The target was a DUF6894 domain-containing protein from Bosea sp. PAMC 26642, possibly a single domain of it. Its site combined a largely acidic helical face with neighboring loops and strands, and the binder was an antibody Fv.

Target sequence: MPRFFFTTHDSSSVDIDDEGLDFPNERAAKNAAQRALVDIADEHLPDGERADFKVEVENADHAKIYDASLRFEAREPGQTAEDNDRALDEAADRIAAALKGMR

Starting Fv: VH: QVQLVESGGGVVQPGRSLRLSCAASGFTISGKAMHWVRQAPGKGLEWVAIIRNKRNLKYYADSVKGRFTISRDNSKNTLHLQMNSLRAEDTAIYYCARLRFAFSGSPSREDYYVWGQGTTVTVSS VL: QSVLTQPPSVSEAPRQRVTISCSGSSSNTEDLFINWYQQFPGKAPKLLIYYDINRLSGVSDRFSGSKSGTSASLAISGLQSEDEAYYYCAASGNGGRSYVFGGGTKLTVL

Numbering runs sequentially along each chain rather than by an antibody scheme. Binder residues carry VH or VL, and unmarked residues belong to the target. All structures and outcomes were computed, and none was measured experimentally.

In the starting model, VH faced Asp39, Asp42 and Glu43 and set VH Phe103 against Phe6, Leu21 and Ala36. VL covered Leu21 to Phe23 and reached Arg35.

Trial 1 combined VH N53S, R100Y and F103Y, and was predicted to be strongly affinity-reducing. The variant could not be placed reliably, so its contacts were unknown. Previously, VH Asn53 had hydrogen-bonded to Asp42, VH Arg100 had formed salt bridges with Asp39 and Glu43, and VH Phe103 had occupied a mostly nonpolar patch. Losing the charge or burying a hydroxyl could each have been costly.

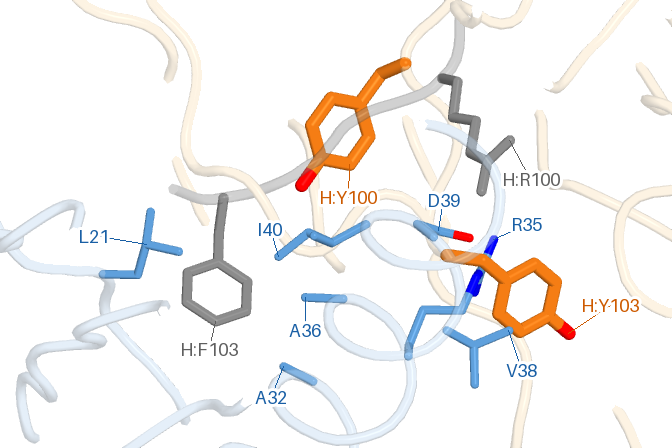
VH F103Y and R100Y overlaid on the earlier pose near Leu21, Ala36 and Asp39, with old side chains gray, new ones orange and target residues blue. Throughout, dashed lines are the polar contacts of just the one model drawn; the text goes by what most predictions agree on, which may be fewer bonds.

For trial 2, VH F101L and S106W with VL D31E, the predicted binding verdict was unfavorable. VH Ser106 had hydrogen-bonded to Glu19, whereas the tryptophan lay against Leu21, perhaps a poor exchange for that polar contact. VH 101 and VL 31 stayed at the margins of Asp39 and Arg35, respectively.

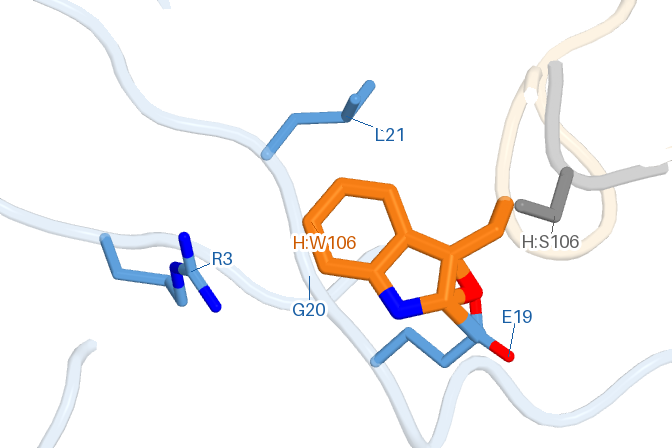
VH S106W near Glu19, Gly20 and Leu21.

In trial 3, VH G105Y with VL Y51F and I53K, computed binding strength seemed lower than for the running best. VL Lys53 gained a salt bridge to Asp22 but gave up the isoleucine's contacts with Met1 and Phe23, and VL Asn54 lost its hydrogen bond to the Asp22 backbone. The new charge may not have repaid those losses. VL Phe51 retained Leu21 and Phe23, while VH Tyr105 found no stable partner.

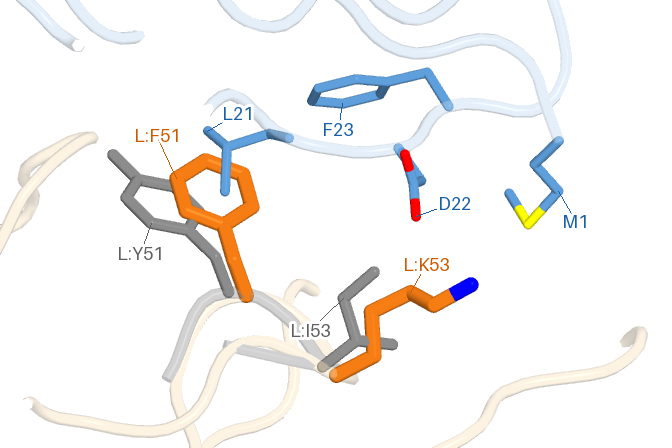
VL I53K and Y51F near Met1, Leu21, Asp22 and Phe23.

Trial 4, VH G31Y with VL F33M and I53V, left the predicted hold on the target looser. VH Tyr31 leaned on Glu43, which the glycine had only grazed, but VL Met33 lost Asn31 and VL Val53 lost Phe23. A flexible methionine may have covered the helix less well than a flat ring.

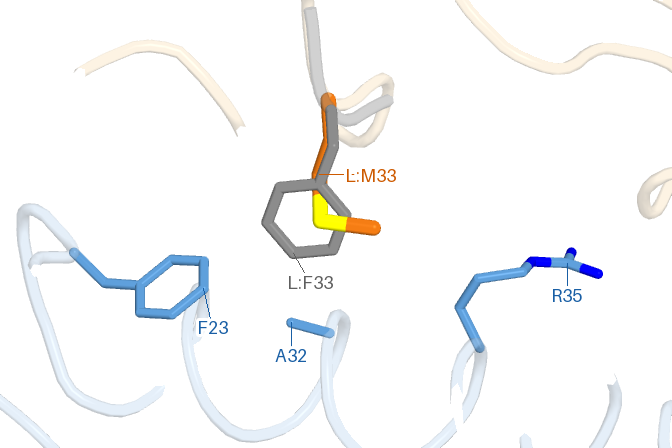
VL F33M beside Phe23, Ala32 and Arg35.

With VH A33K and L99F and VL R97K introduced in trial 5, predicted affinity rose, and the variant became the running best. VH Ala33 had scarcely reached Glu43, whereas the lysine formed a salt bridge with Asp39. VH Arg109 also picked up Glu19 and the Gly20 backbone. Neither VH 99 nor VL 97 contacted the target steadily before or after, so better charge pairing was a plausible, though unisolated, cause.

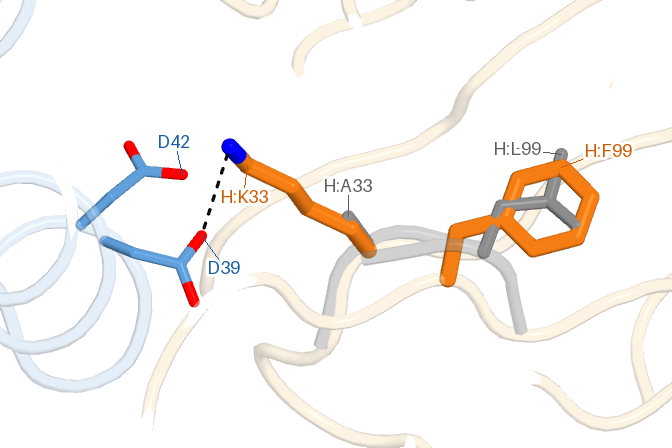
VH A33K and L99F, shown with Asp39 and Asp42.

In trial 6, modelled binding by the VH R52I and VL N54Q variant trailed that of the running best by a wide margin. VH Ile52 still touched Asp42 but could not reproduce the arginine's salt bridge, although VH Lys33 acquired one there. VL Gln54 kept the backbone hydrogen bond to Asp22 while losing the asparagine's packing against that residue. Either substitution could have contributed.

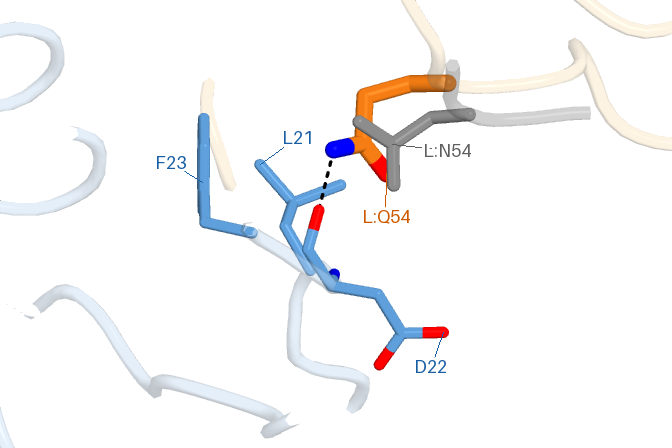
VL N54Q beside Leu21, Asp22 and Phe23.

Trial 7, VH L57Q with VL L32D and N54L, was predicted to be sharply affinity-reducing. VL Leu54 rested against Leu21 and Phe23, but its side chain could not hydrogen-bond to the Asp22 backbone, a likely cost. VH Gln57 newly touched Asp89, and VL Asp32 remained peripheral, near Arg35 and Arg103. VH Arg109 also lost its Gly20 hydrogen bond.

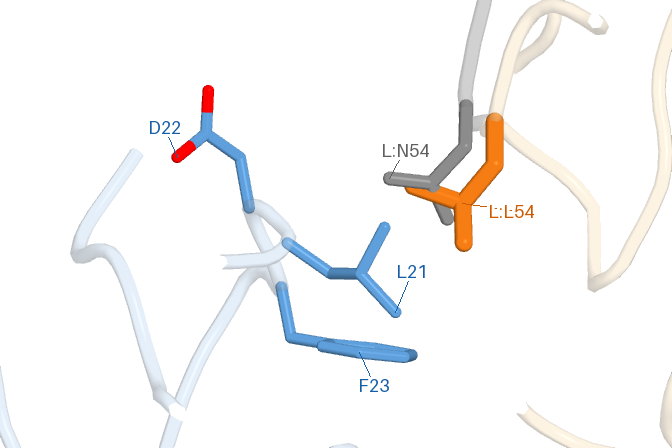
VL N54L beside Leu21, Asp22 and Phe23.

For trial 8, VL Y50H and I53V, the computed verdict was favorable, and both substitutions were carried forward. The framework residue VL Tyr50 had pressed against Leu21, which the histidine only brushed. VL Val53 kept Met1 and Asp22 but released Phe23, and VH Arg109 lost its links to Asp17, Glu19 and Gly20. These losses did not explain the gain. VL I53V had also appeared in trial 4, so its own effect remained uncertain.

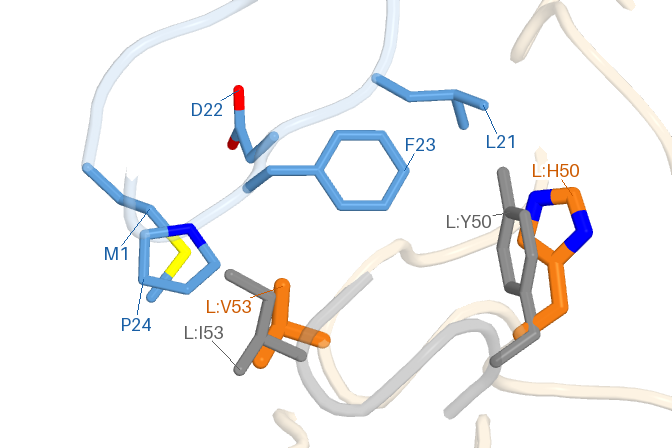
VL I53V and Y50H near Met1, Leu21, Asp22 and Phe23.

In trial 9, VH N53A, R55F and G105Y, predicted binding strength was far below that of the running best. VH Phe55 met Leu45, Ala81, Asn84 and Asp85, where the arginine had made no lasting contact, and VH Tyr105 again found no partner. VH Ala53 still touched Asp42 but lost the hydrogen bond, suggesting that added surface was no substitute for this polar link.

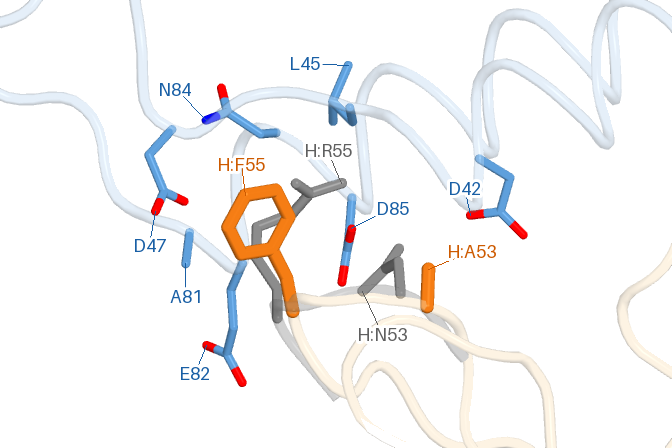
VH R55F and N53A near Asp42, Leu45, Ala81 and Asp85.

Trial 10, VH Y112K with VL H50R and S92R, left the modelled hold about as it was, and the running best stayed. VL Ser92 had by then only grazed Arg35. The arginine replacing it formed a salt bridge with Asp39 but also approached the positive Arg35, so attraction and repulsion may have cancelled. VL 50 remained marginal to Leu21, and VH 112 still had no steady contact.

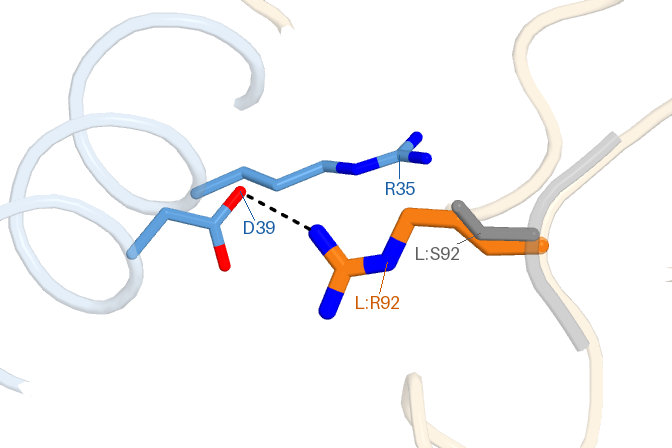
VL S92R with Arg35 and Asp39.

With VH R109L and VL N54Q introduced in trial 11, predicted affinity fell steeply. VH Arg109 had been paired with Asp15, and the leucine made no stable contact. VL Gln54 preserved the asparagine's contacts with Leu21 and Asp22, including the hydrogen bond. The lost salt bridge was the visible cost, but VL N54Q had now accompanied two large declines, so the longer amide was also suspect.

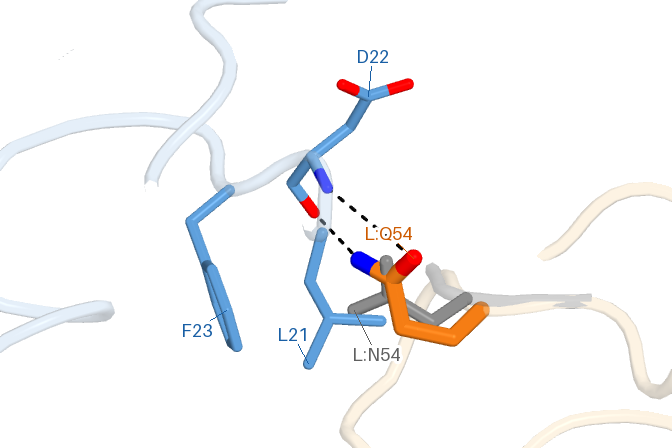
VL N54Q near Leu21, Asp22 and Phe23.

In trial 12, computed binding by the VH S104T and VL H50L variant resembled that of the running best, which was retained. VH Thr104 settled against Thr8 and Asp15, where the serine had only skimmed Asp17, and VH Phe101 gained contacts along the helix, all without evident benefit. VL Leu50 hardly met Leu21, like histidine and arginine before it, suggesting a tolerant position.

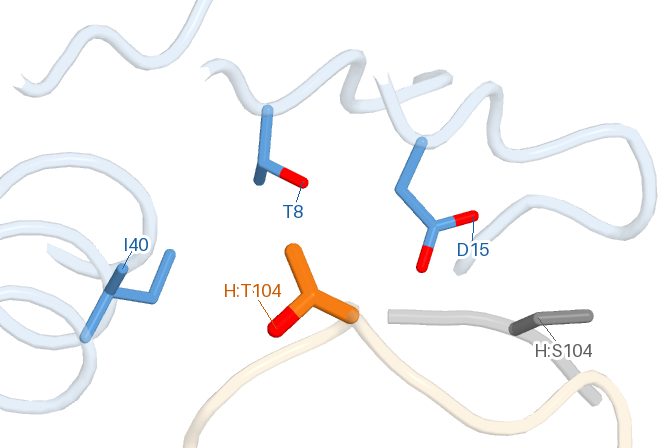
VH S104T near Thr8 and Asp15.

Trial 13, VH R52K, N53P and S104G, was predicted to be affinity-reducing. VH Lys52 preserved the salt bridge to Asp42, but VH Pro53 lost the hydrogen bond there and lay against Glu43, which VH Lys32 no longer touched. VH Gly104 stayed peripheral. As in trial 9, the missing hydrogen bond was a plausible cause, and proline may also have altered the loop.

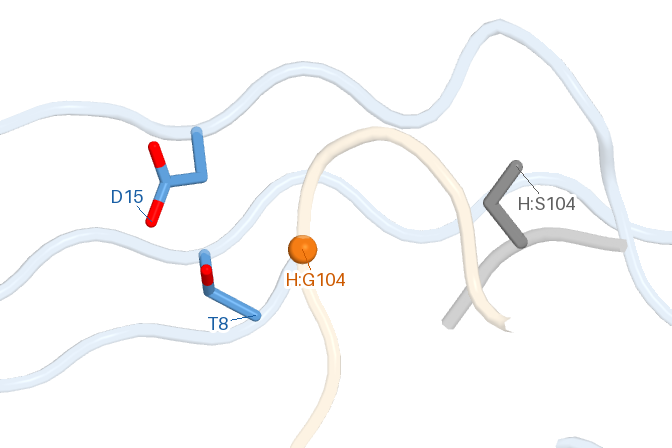
VH S104G near Thr8 and Asp15.

For trial 14, VH F101M, A102V and F103L, the predicted verdict was favorable, making this the running best. VH Leu103 kept the phenylalanine's contacts with Phe6, Leu21, Ala32 and Ala36 and added Ala33, so a branched aliphatic side chain may have fitted this patch better. VH Met101 gave up Arg35 and Asp39, while VH Val102, like the alanine, only brushed Leu21. The three effects were not separated.

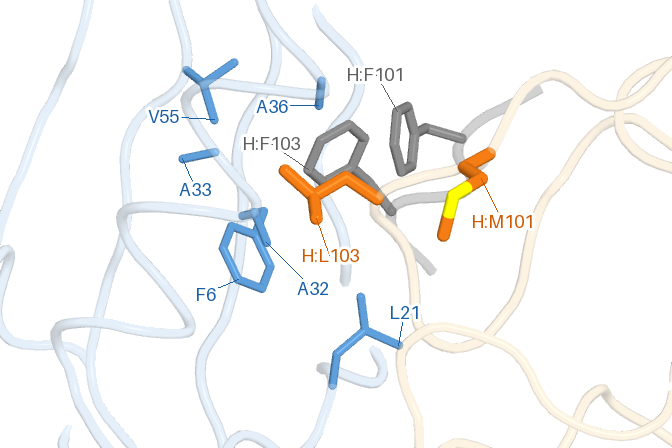
VH F103L and F101M, shown with Phe6, Leu21, Ala32, Ala33 and Ala36.

In trial 15, VH R55K with VL F33Y and V53R, computed binding strength seemed level with the running best, which stayed in place. VL Tyr33 gained a hydrogen bond to the Ala32 backbone and contact with Arg35 but lost Phe23 and Asn31, perhaps an even trade. VL Arg53 touched Met1 and Asp22 as valine had. VH Lys55 lost the arginine's contact with Ala81, and VH Arg52 lost a salt bridge to Asp89.

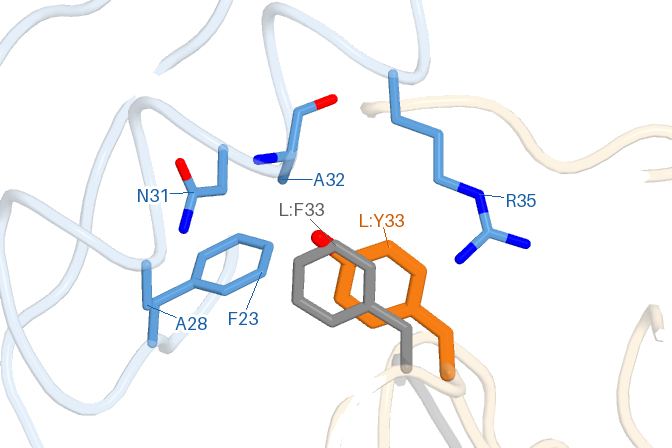
VL F33Y among Phe23, Asn31, Ala32 and Arg35.

The best design overall came from trial 14, carrying VH A33K, L99F, F101M, A102V and F103L with VL Y50H, I53V and R97K. Its interface was modelled with confidence, and its predicted binding was far better than at the start.

Final Fv: VH: QVQLVESGGGVVQPGRSLRLSCAASGFTISGKKMHWVRQAPGKGLEWVAIIRNKRNLKYYADSVKGRFTISRDNSKNTLHLQMNSLRAEDTAIYYCARFRMVLSGSPSREDYYVWGQGTTVTVSS VL: QSVLTQPPSVSEAPRQRVTISCSGSSSNTEDLFINWYQQFPGKAPKLLIHYDVNRLSGVSDRFSGSKSGTSASLAISGLQSEDEAYYYCAASGNGGKSYVFGGGTKLTVL

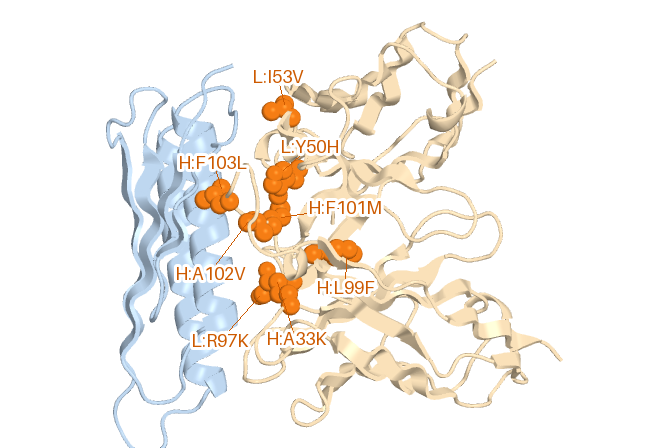
The final complex, with the target pale blue, the binder pale orange and side chains that differ from the start as orange spheres.

Across these trials, all of which combined substitutions, the predictions favored positive side chains facing the acidic helix: VH Lys33 at Asp39, VH Arg52 at Asp42 and Asp89, and VH Arg98 and Arg100 at Glu43. They favored a hydrophobic residue at VH 103, leucine in the best design, against Phe6, Leu21, Ala32, Ala33 and Ala36, with aromatic rings at VL 33 and VL 51 nearby. They also favored asparagine at VH 53 and VL 54, hydrogen-bonded to Asp42 and the Asp22 backbone, since every variant replacing either fared worse.

The predictions argued against removing the positive charge at VH 52, 100 or 109, and against bulky aromatics at VH 105 or 106, where small residues met Asp17 and Glu19. A positive charge beside Arg35 brought no evident gain, while VL 50 appeared to leave room for variation.